# Mutating an antibody Fv against Acinetobacter carbonic anhydrase

Target, carbonic anhydrase from Acinetobacter: MHYTADQTLAILIEGNRKFSSGTIAVQSFQDAQQIMQADQKPIAVILSCADSRVLPEQIFSQGIGDIFVIRVAGNIAKPSQIGSIEYAVKQYDIPLVVVLGHSDCGAIASTINACRDPNKVLPENLQQIVDDIKPTVIEVYENNKTAALDEISTLAIKENAVNIVSELCEDSSFLKQRVDSGDLKIVAAKFNMESAVVEFFD

Starting Fv, numbered sequentially along each chain: VH: QVQLQQPGAELVKPGASVKLSCKASGYTSKFYLIHWVKQRPGRGLEWIGRIFLNFDITAYNEKFKSKATLQVDKPSSTAYMQLSSLTSEDSAVYYCAREDVLKGELFDYWGQGTTLTVSS VL: QAVVTQESALTTSPGETVTLTCRSSTGAVTASNQPNWVQEKPDHLFTGLIGGTRKRFPGVPARFSGSLIGDKAALTITGGQTEDEAIYFCALLHNDEWVFGGGTKLTVL

This is the structural model for those sequences.
């Protein structure tokens, strides 16, 4: 069955309500074996942080084959993440992409620290992730000059996810065309580590 | 302005069924839930269940799964709760209350309630 | 099934600060219980005030605030006013089911 973007979003919201209220679905390998032998039919793409505590299938109460997941520190979108999203949307006619940040994100924290101590040296490729996030962190600081560090972190996590949604359309004419036609929706969200609730940003 | 309209009263006989309505107006968001709450004198408030106004996705309090059925009529933006096999224990005021999922606003607007009387 | 407990009644005066609490029989109240506060005024006029522990809904006066204090959820009214005289319910989420407390009758004298 093909869902609209809004139907898919409602499914993910409902799945997260089950997860956040303490309900855990367990799938046996025997039940999953038939799914693994058939072609997958994912209803959504999730671009999430690679944080070991952020497991999109569990967070949204989705089973094997139900969502297409790309994980990278800071849920950033470089060409290989963009290409993975393009593949899934094209191959499975997926109507929804979710850019999922989370509270206590290490990549956001590393970027904030880099802004506060510009002499700190990072591994080369980690520095590239930090450099991708840094413009967002700088803008949050400029707009919130009196905010405490935890407020800056909270705002940066949200604005990073929101900016990545914009970047997906700017950096992929394929994704932009499908968004403009109404065949695809790309949304930003944040997983709250304390409540287990996912907040979707409009 | 968000409003939830409910009929004021229903009188029904034991063993019958009744279908209570809650008409939502004053907002256009697609991600609204309608919650149903039972109030009996001296018993406080009991949550019955919830339904997406636009998507027919439901959740129920386990206590009410065999008693209540939640439905929506999407064109009229009306949620319904059907109560079956009525007894005197079902005599109560039944409220609907809204949730705007994307804004995280829950139980913020309530209907005025329908007083259900189950009497022979 | 969880039982949610509130003070049955509290009295305050205009300008004073009062705190209402909400306890769960299952353990400490946390953010995952998503504490919500609802006000009931005469003639069954229900209005939501706060959700998700701390989020004040639009149009709710700034004197209302929500928090977690120890093992309970709390609603604090800073500088209470005579129109705040009402019954206040908390609701907690347990296993995808909402459980309401018995309500606190707040009298403002």
């Amino acid at each position: 069955m093909h869902y609209t973007a809004d139907q898919t979003l409602a499914i993910l919201i409902e799945g997260n309500r089950k997860f956040s209220s303490g309900t855990i679905a367990v799938q046996s390998f025997q039940d999953a074996q038939q799914i693994m032998q058939a072609d997958q039919k994912p209803i959504a793409v999730i671009l999430s942080c690679a944080d070991s505590r952020v497991l999109p299938e569990q967070i949204f109460s989705q089973g094997i084959g139900d969502i297409f997941v790309i994980r990278v520190a800071g849920n950033i979108a470089k060409p290989s993440q963009i290409g993975s999203i393009e593949y899934a949307v094209k191959q499975y006619d997926i109507p929804l992409v979710v850019v999922l940040g989370h509270s206590d994100c290490g990549a956001i924290a590393s970027t904030i620290n880099a802004c506060r101590d510009p002499n700190k040296v990072l591994p080369e490729n980690l520095q590239q992730i930090v450099d991708d996030i840094k413009p967002t962190v700088i803008e949050v600081y400029e707009n919130n000059k009196t905010a405490a560090l935890d407020e800056i972190s909270t705002l940066a996590i949200k604005e990073n996810a929101v900016n990545i949604v914009s970047e997906l359309c700017e950096d992929s004419s394929f994704l932009k065309q499908r968004v403009d036609s109404g065949d695809l929706k790309i949304v930003a969200a944040k997983f709250n580590m304390e409540s287990a609730v996912v907040e979707f940003f409009d | 302005q968000v409003q939830l309209q409910q009929p004021g009263a229903e009188l029904v006989k034991p063993g019958a069924s009744v279908k209570l309505s809650c008409k939502a107006s004053g907002y256009t968001s697609k991600f609204y839930l309608i919650h149903w709450v039972k109030q009996r004198p001296g018993r406080g408030l009991e949550w019955i269940g919830r339904i997406f106004l636009n998507f027919d996705i439901t959740a129920y309090n386990e206590k009410f799964k065999s008693k209540a059925t939640l439905q929506v009529d999407k064109p009229s933006s009306t949620a319904y709760m059907q109560l079956s096999s009525l007894t005197s224990e079902d005599s109560a005021v039944y409220y609907c209350a809204r949730e705007d999922v994307l804004k995280g606003e829950l139980f913020d607007y309530w209907g005025q309630g329908t007083t259900l009387t189950v009497s022979s | 099934q969880a039982v949610v407990t509130q003070e049955s009644a509290l009295t305050t005066s205009p300008g004073e600060t009062v705190t209402l609490t909400c306890r769960s029989s299952t353990g400490a109240v946390t953010a995952s219980n998503q504490p919500n506060w609802v006000q009931e005024k005469p003639d069954h006029l229900f209005t939501g005030l706060i959700g998700g522990t701390r989020k004040r809904f639009p149009g709710v006066p700034a004197r209302f605030s929500g928090s977690l204090i120890g093992d309970k959820a709390a609603l604090t009214i800073t500088g209470g006013q005579t129109e705040d005289e009402a019954i206040y319910f908390c609701a907690l989420l347990h296993n995808d089911e909402w459980v309401f407390g018995g309500g606190t009758k707040l009298t403002v004298l």

All structures, gains, losses and ties below are computed predictions rather than measurements.

## Step 1: light-chain N95S

Asn95 in CDR-L3 forms a backbone-to-backbone hydrogen bond with target Ser21. With serine, predicted binding is essentially unchanged, and the parent stays. The bond persists, as it needs neither side chain.

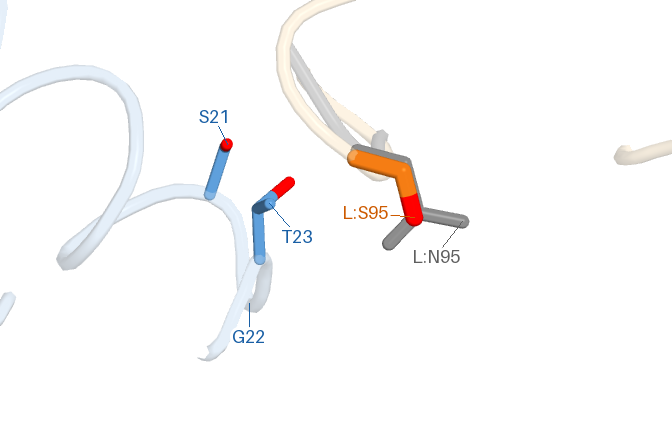
Light-chain N95S near target Ser21, Gly22 and Thr23, with the old side chain gray, the new one orange and target residues blue. Each close-up shows one of several predicted models, with close polar atoms joined by dashes; a bond that most other predictions lack is treated as absent in the text.

## Step 2: light-chain A31N

Ala31 in CDR-L1 rests against target Glu194 and Ser195. The mutant ranks level with the parent and is set aside. Asn31 hydrogen-bonds to Glu194 and still touches Ser195, but the bond may only repay the cost of displacing water.

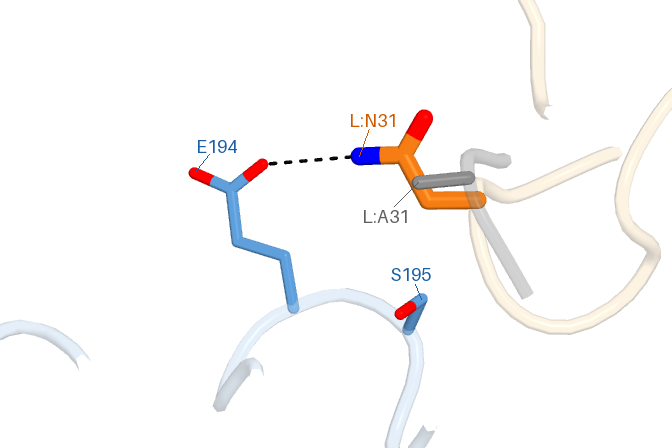
Light-chain A31N beside target Glu194 and Ser195.

## Step 3: heavy-chain V101S

Val101 in CDR-H3 packs against target Ile13. Serine has little effect on predicted affinity, so valine remains. Ser101 only grazes Ile13 and Arg17. New contacts, from heavy-chain Ile57 to target Ile11 and light-chain Asp96 to target Lys18, may compensate.

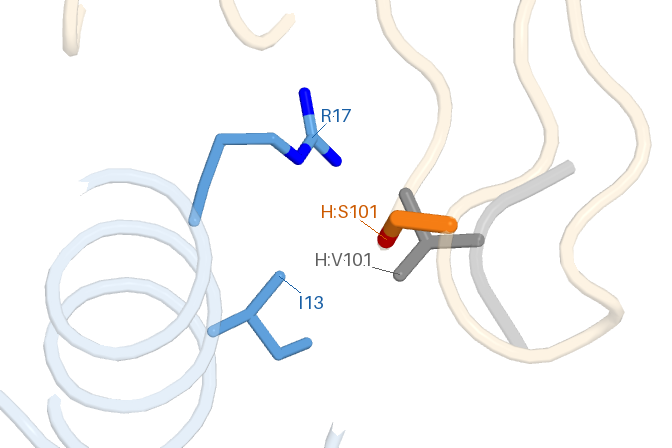
Heavy-chain V101S with target Ile13 and Arg17.

## Step 4: heavy-chain E99Y

Glu99 in CDR-H3 makes a salt bridge with target Arg17. Predicted binding is much weaker with tyrosine, and the mutation is dropped. No reliable pose emerges, though a bulky, neutral ring plausibly cannot replace the carboxylate as the arginine's partner.

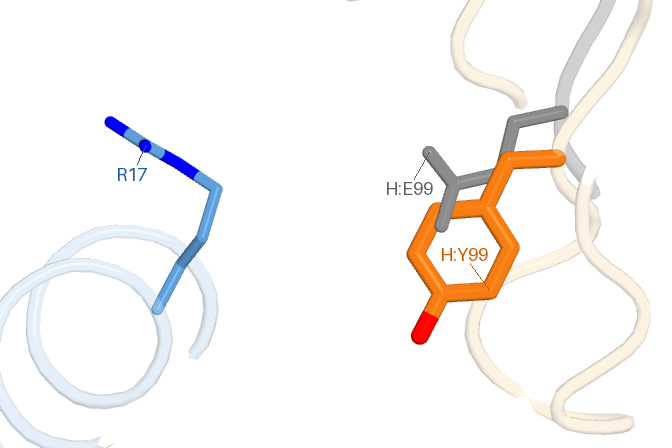
Heavy-chain E99Y and target Arg17.

## Step 5: light-chain S32G

Ser32 in CDR-L1 lies against target Ser195. The glycine variant ranks about the same and is not kept. Gly32 merely brushes target Ser20, Ser21 and Ser195, while light-chain Asp96 reaches target Lys18. The serine side chain seems to contribute little.

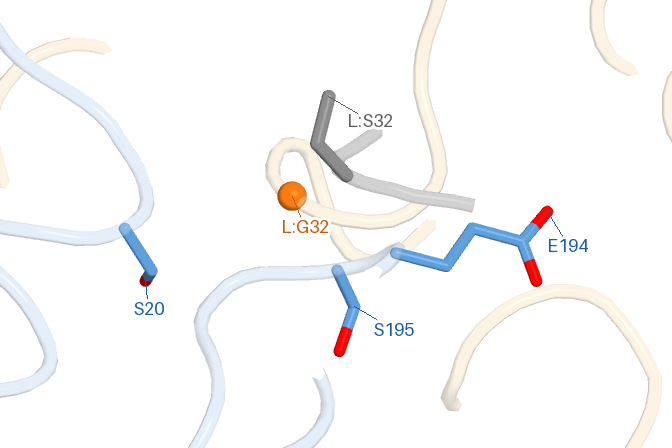
Light-chain S32G near target Ser20, Glu194 and Ser195.

## Step 6: heavy-chain E99W / light-chain D96E

Heavy-chain Glu99 pairs with target Arg17. Light-chain Asp96, in CDR-L3, sits near the like-charged target Glu14 and has a backbone hydrogen bond with target Ser21. Together, the mutations are expected to reduce affinity sharply, and both are discarded. The complex cannot be modelled with confidence. Step 4 makes the loss of Glu99 the likely cause, but D96E is not tested alone.

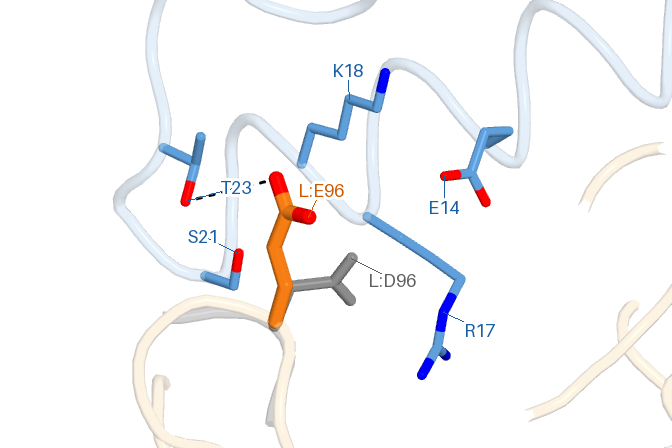
Light-chain D96E among target Glu14, Arg17, Lys18, Ser21 and Thr23.

## Step 7: heavy-chain F31D

Phe31 in CDR-H1 covers Asp6, Leu9, Ala10 and Ile13 in a helical part of the target. The aspartate variant ranks far lower, leaving the parent in place.

Asp31 sits near the negative Asp6, and the pose shifts. Heavy-chain Lys30 loses its salt bridge to Asp6, and heavy-chain Phe55 leaves Asp6 and Ala10 for Ile11. Repulsion and lost hydrophobic packing probably both contribute.

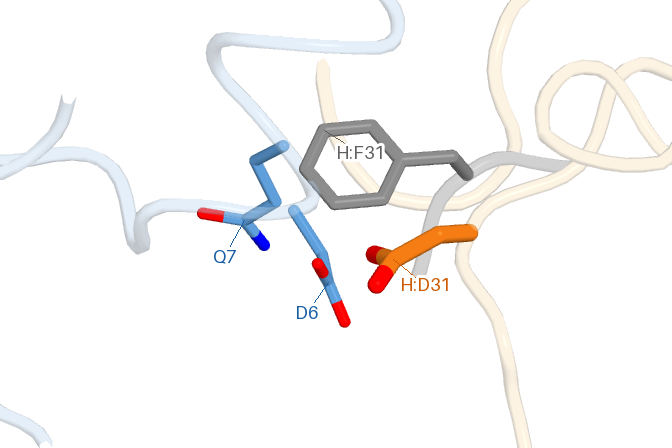
Heavy-chain F31D near target Asp6 and Gln7, with the old binder laid onto the new pose.

## Step 8: heavy-chain F31Y/F55I

Phe31 covers target Asp6, Leu9, Ala10 and Ile13, while Phe55 in CDR-H2 lies over Asp6, Gln7 and Ala10. This pair is predicted to bind worse and is not carried forward.

Tyr31 hydrogen-bonds to target Asp6 and Lys185 and still packs against Asp6 and Leu9, but lets go of Ala10 and Ile13. Ile55 touches only Gln7. The polar gains apparently fail to offset the lost packing, though neither mutation can be blamed individually.

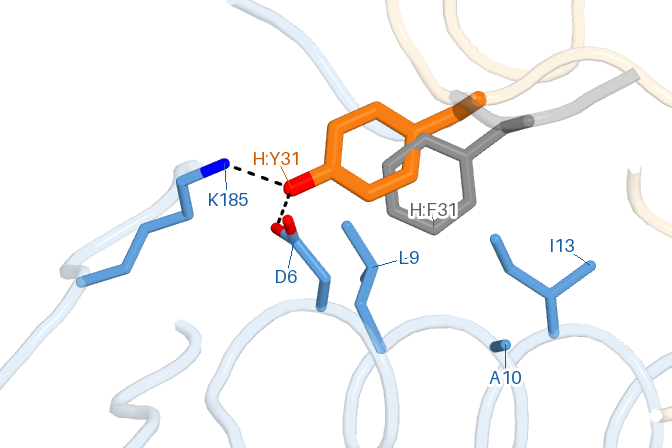
Heavy-chain F31Y with target Asp6, Leu9, Ala10, Ile13 and Lys185.

## Step 9: light-chain A31M

Ala31 touches the target loop residues Glu194 and Ser195. Methionine leaves predicted binding about where it was, so alanine stays. Met31 meets the same residues. Together with step 2, this suggests a tolerant site with little reward for extra bulk.

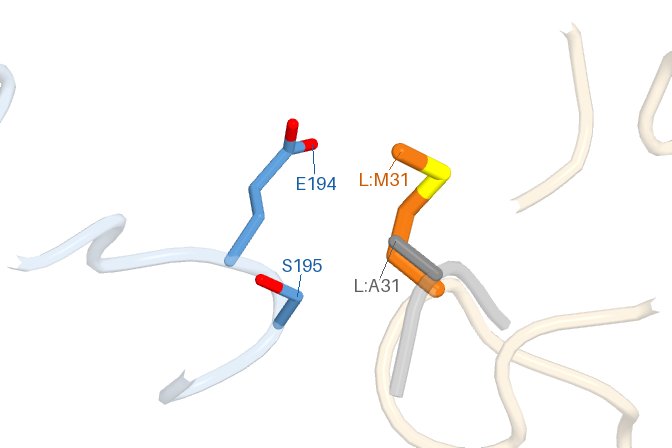
Light-chain A31M beside target Glu194 and Ser195.

## Step 10: heavy-chain I57L

Ile57 in CDR-H2 contacts target Ala10 and Glu14. Predicted binding is stronger with leucine, and this design becomes the parent. Leu57 keeps Ala10 and no longer packs against Glu14. Its different branching may suit the helix better, but the contacts do not explain the gain.

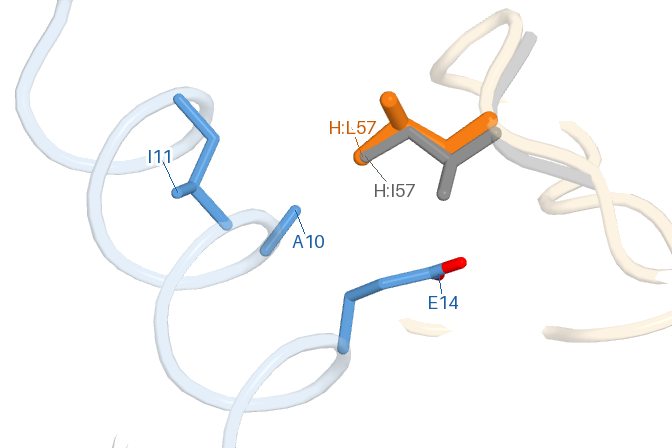
Heavy-chain I57L near target Ala10, Ile11 and Glu14.

## Step 11: heavy-chain V101S

In the Leu57 parent, Val101 still packs against target Ile13. Here the serine variant ranks lower and is rejected.

Ser101 again scarcely reaches Ile13 and Arg17. Heavy-chain Arg50 gains contact with target Arg17, and heavy-chain Phe52 and Leu57 with Glu14, but the compensating contacts of step 3 do not appear. The cost of removing valine seems to depend on the surrounding residues.

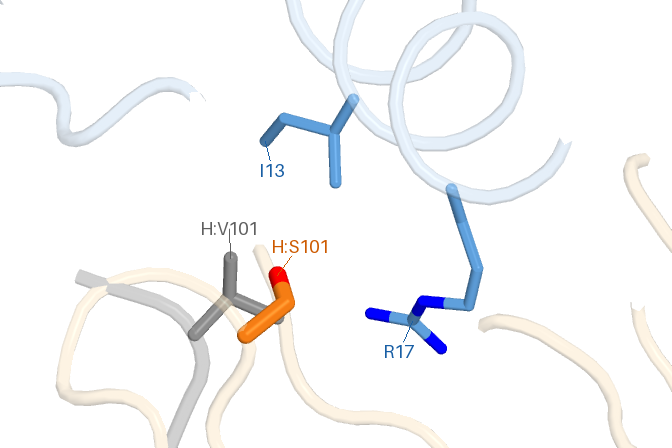
Heavy-chain V101S with target Ile13 and Arg17.

## Step 12: heavy-chain F55T

Phe55 spans target Asp6, Gln7 and Ala10. Threonine is expected to reduce affinity greatly, so the parent is retained. Thr55 keeps Asp6 and Gln7 but misses Ala10. A small, polar side chain probably buries too little of the helix.

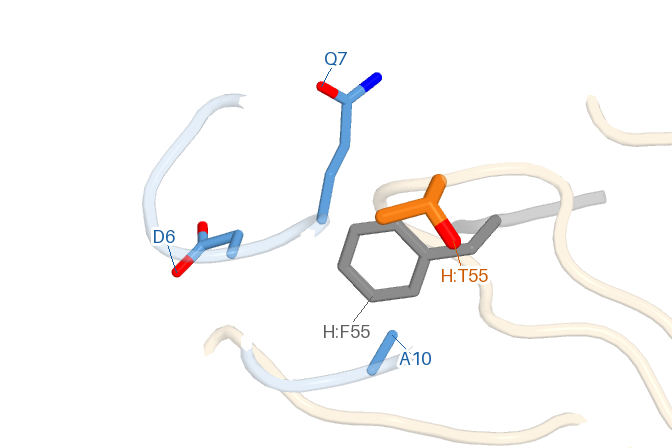
Heavy-chain F55T against target Asp6, Gln7 and Ala10.

## Step 13: heavy-chain F52Y

In this parent, Phe52 in CDR-H2 packs against target Ala10 and Ile13. The tyrosine variant is predicted to bind better and becomes the new parent.

Tyr52 packs against target Glu14 and hydrogen-bonds to it, while light-chain Asp96 gains contact with target Lys18. The likely benefit is a hydroxyl donor for the carboxylate, added without giving up the aromatic ring.

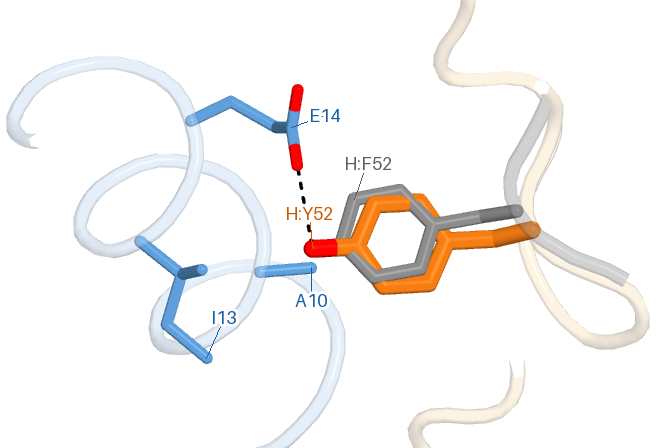
Heavy-chain F52Y with target Ala10, Ile13 and Glu14.

## Step 14: heavy-chain E99D

Glu99 holds its salt bridge to target Arg17. With aspartate, predicted binding is far weaker, and glutamate stays.

Asp99 still pairs with Arg17, but the pose moves. Heavy-chain Phe31 loses target Asp6, heavy-chain Leu57 loses Ala10, and heavy-chain Lys30 approaches the like-charged target Lys185. The shorter side chain may preserve the bridge only by pulling the interface out of alignment, so reach seems to matter as well as charge.

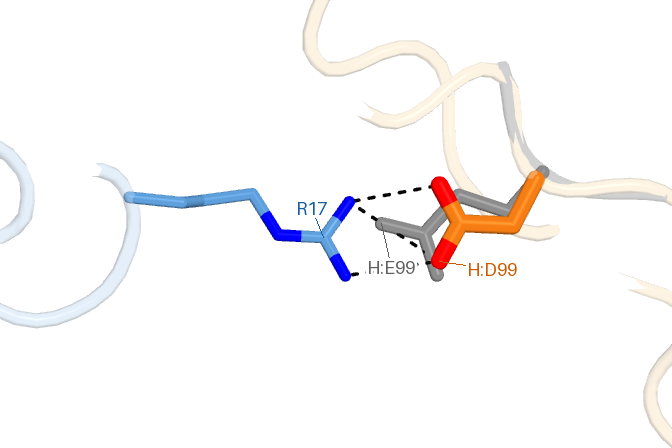
Heavy-chain E99D and target Arg17, with the old binder laid onto the new pose.

## Step 15: heavy-chain F55H

Phe55 lies across target Asp6, Gln7 and Ala10. The histidine variant ranks lower and is dropped. His55 keeps Asp6 and Ala10 but loses Gln7. Like threonine and isoleucine, it covers only part of the patch, which suggests that a broad, nonpolar ring fits best.

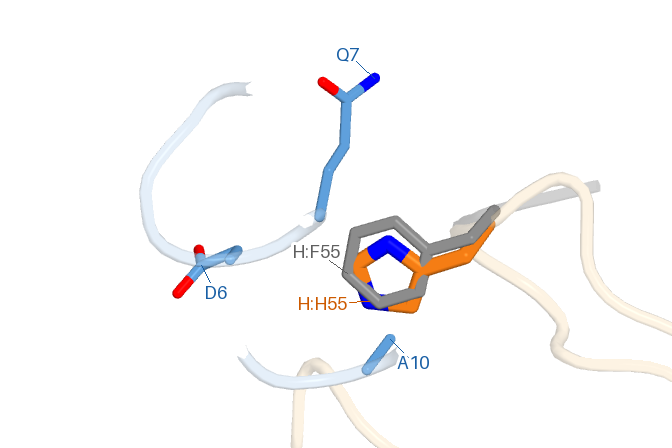
Heavy-chain F55H against target Asp6, Gln7 and Ala10.

## Step 16: heavy-chain G104R / light-chain W98Y

Neither heavy-chain Gly104 in CDR-H3 nor light-chain Trp98 in CDR-L3 contacts the target consistently. The combined mutations are expected to enhance affinity, and both are kept.

Arg104 packs against Glu199 on a target strand and forms a salt bridge with it. Tyr98 hydrogen-bonds to target Arg17, and light-chain Gln34 gains a hydrogen bond to target Ser20. Giving unengaged positions polar partners probably helps, but the contributions of the mutations cannot be separated.

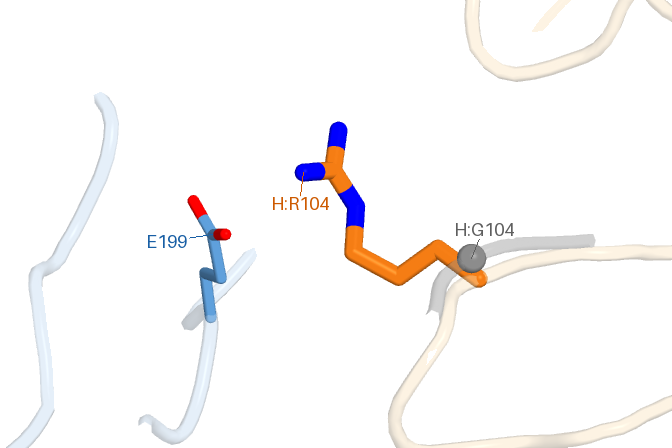
Heavy-chain G104R beside target Glu199.

## The final design

The best design carries heavy-chain F52Y/I57L/G104R and light-chain W98Y. It ranks far higher than the starting Fv, and its interface is predicted with confidence.

Final sequence: VH: QVQLQQPGAELVKPGASVKLSCKASGYTSKFYLIHWVKQRPGRGLEWIGRIYLNFDLTAYNEKFKSKATLQVDKPSSTAYMQLSSLTSEDSAVYYCAREDVLKRELFDYWGQGTTLTVSS VL: QAVVTQESALTTSPGETVTLTCRSSTGAVTASNQPNWVQEKPDHLFTGLIGGTRKRFPGVPARFSGSLIGDKAALTITGGQTEDEAIYFCALLHNDEYVFGGGTKLTVL

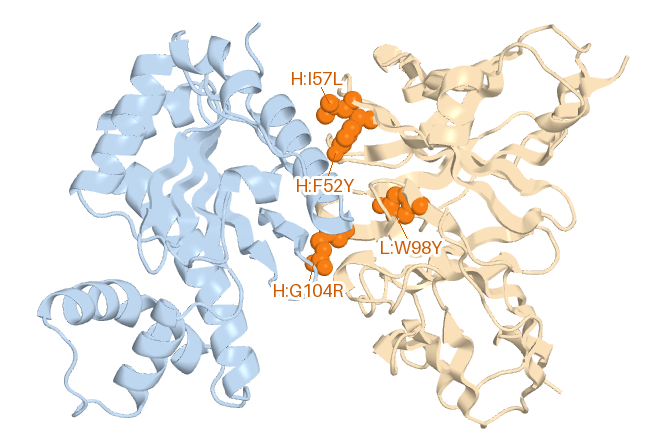
The whole final complex, with the target pale blue, the binder pale orange and the side chains that differ from the start as orange spheres.

## What this target wants from a binder

The predictions favor hydrophobic cover over the target's helical surface from Asp6 to Ile13. Heavy-chain Phe31 and Phe55 supply broad rings, Leu57 meets Ala10 and Ile11, and Val101 meets Ile13.

Around that patch, they favor polar partners with the right reach. Target Arg17 prefers glutamate at heavy-chain 99. Target Glu14 takes a hydrogen bond from heavy-chain Tyr52 and a salt bridge from heavy-chain Arg50, while target Asp6 pairs with heavy-chain Lys30. Heavy-chain Arg104 and light-chain Tyr98, favored as a pair, engage target Glu199 and Arg17.

Light-chain positions 31, 32 and 95 tolerate the substitutions tried but gain nothing from them. The predictions argue against an acid at heavy-chain 31, smaller or more polar side chains at heavy-chain 55, and aromatic or shorter replacements for heavy-chain Glu99. Serine at heavy-chain 101 is also disfavored once Leu57 is present.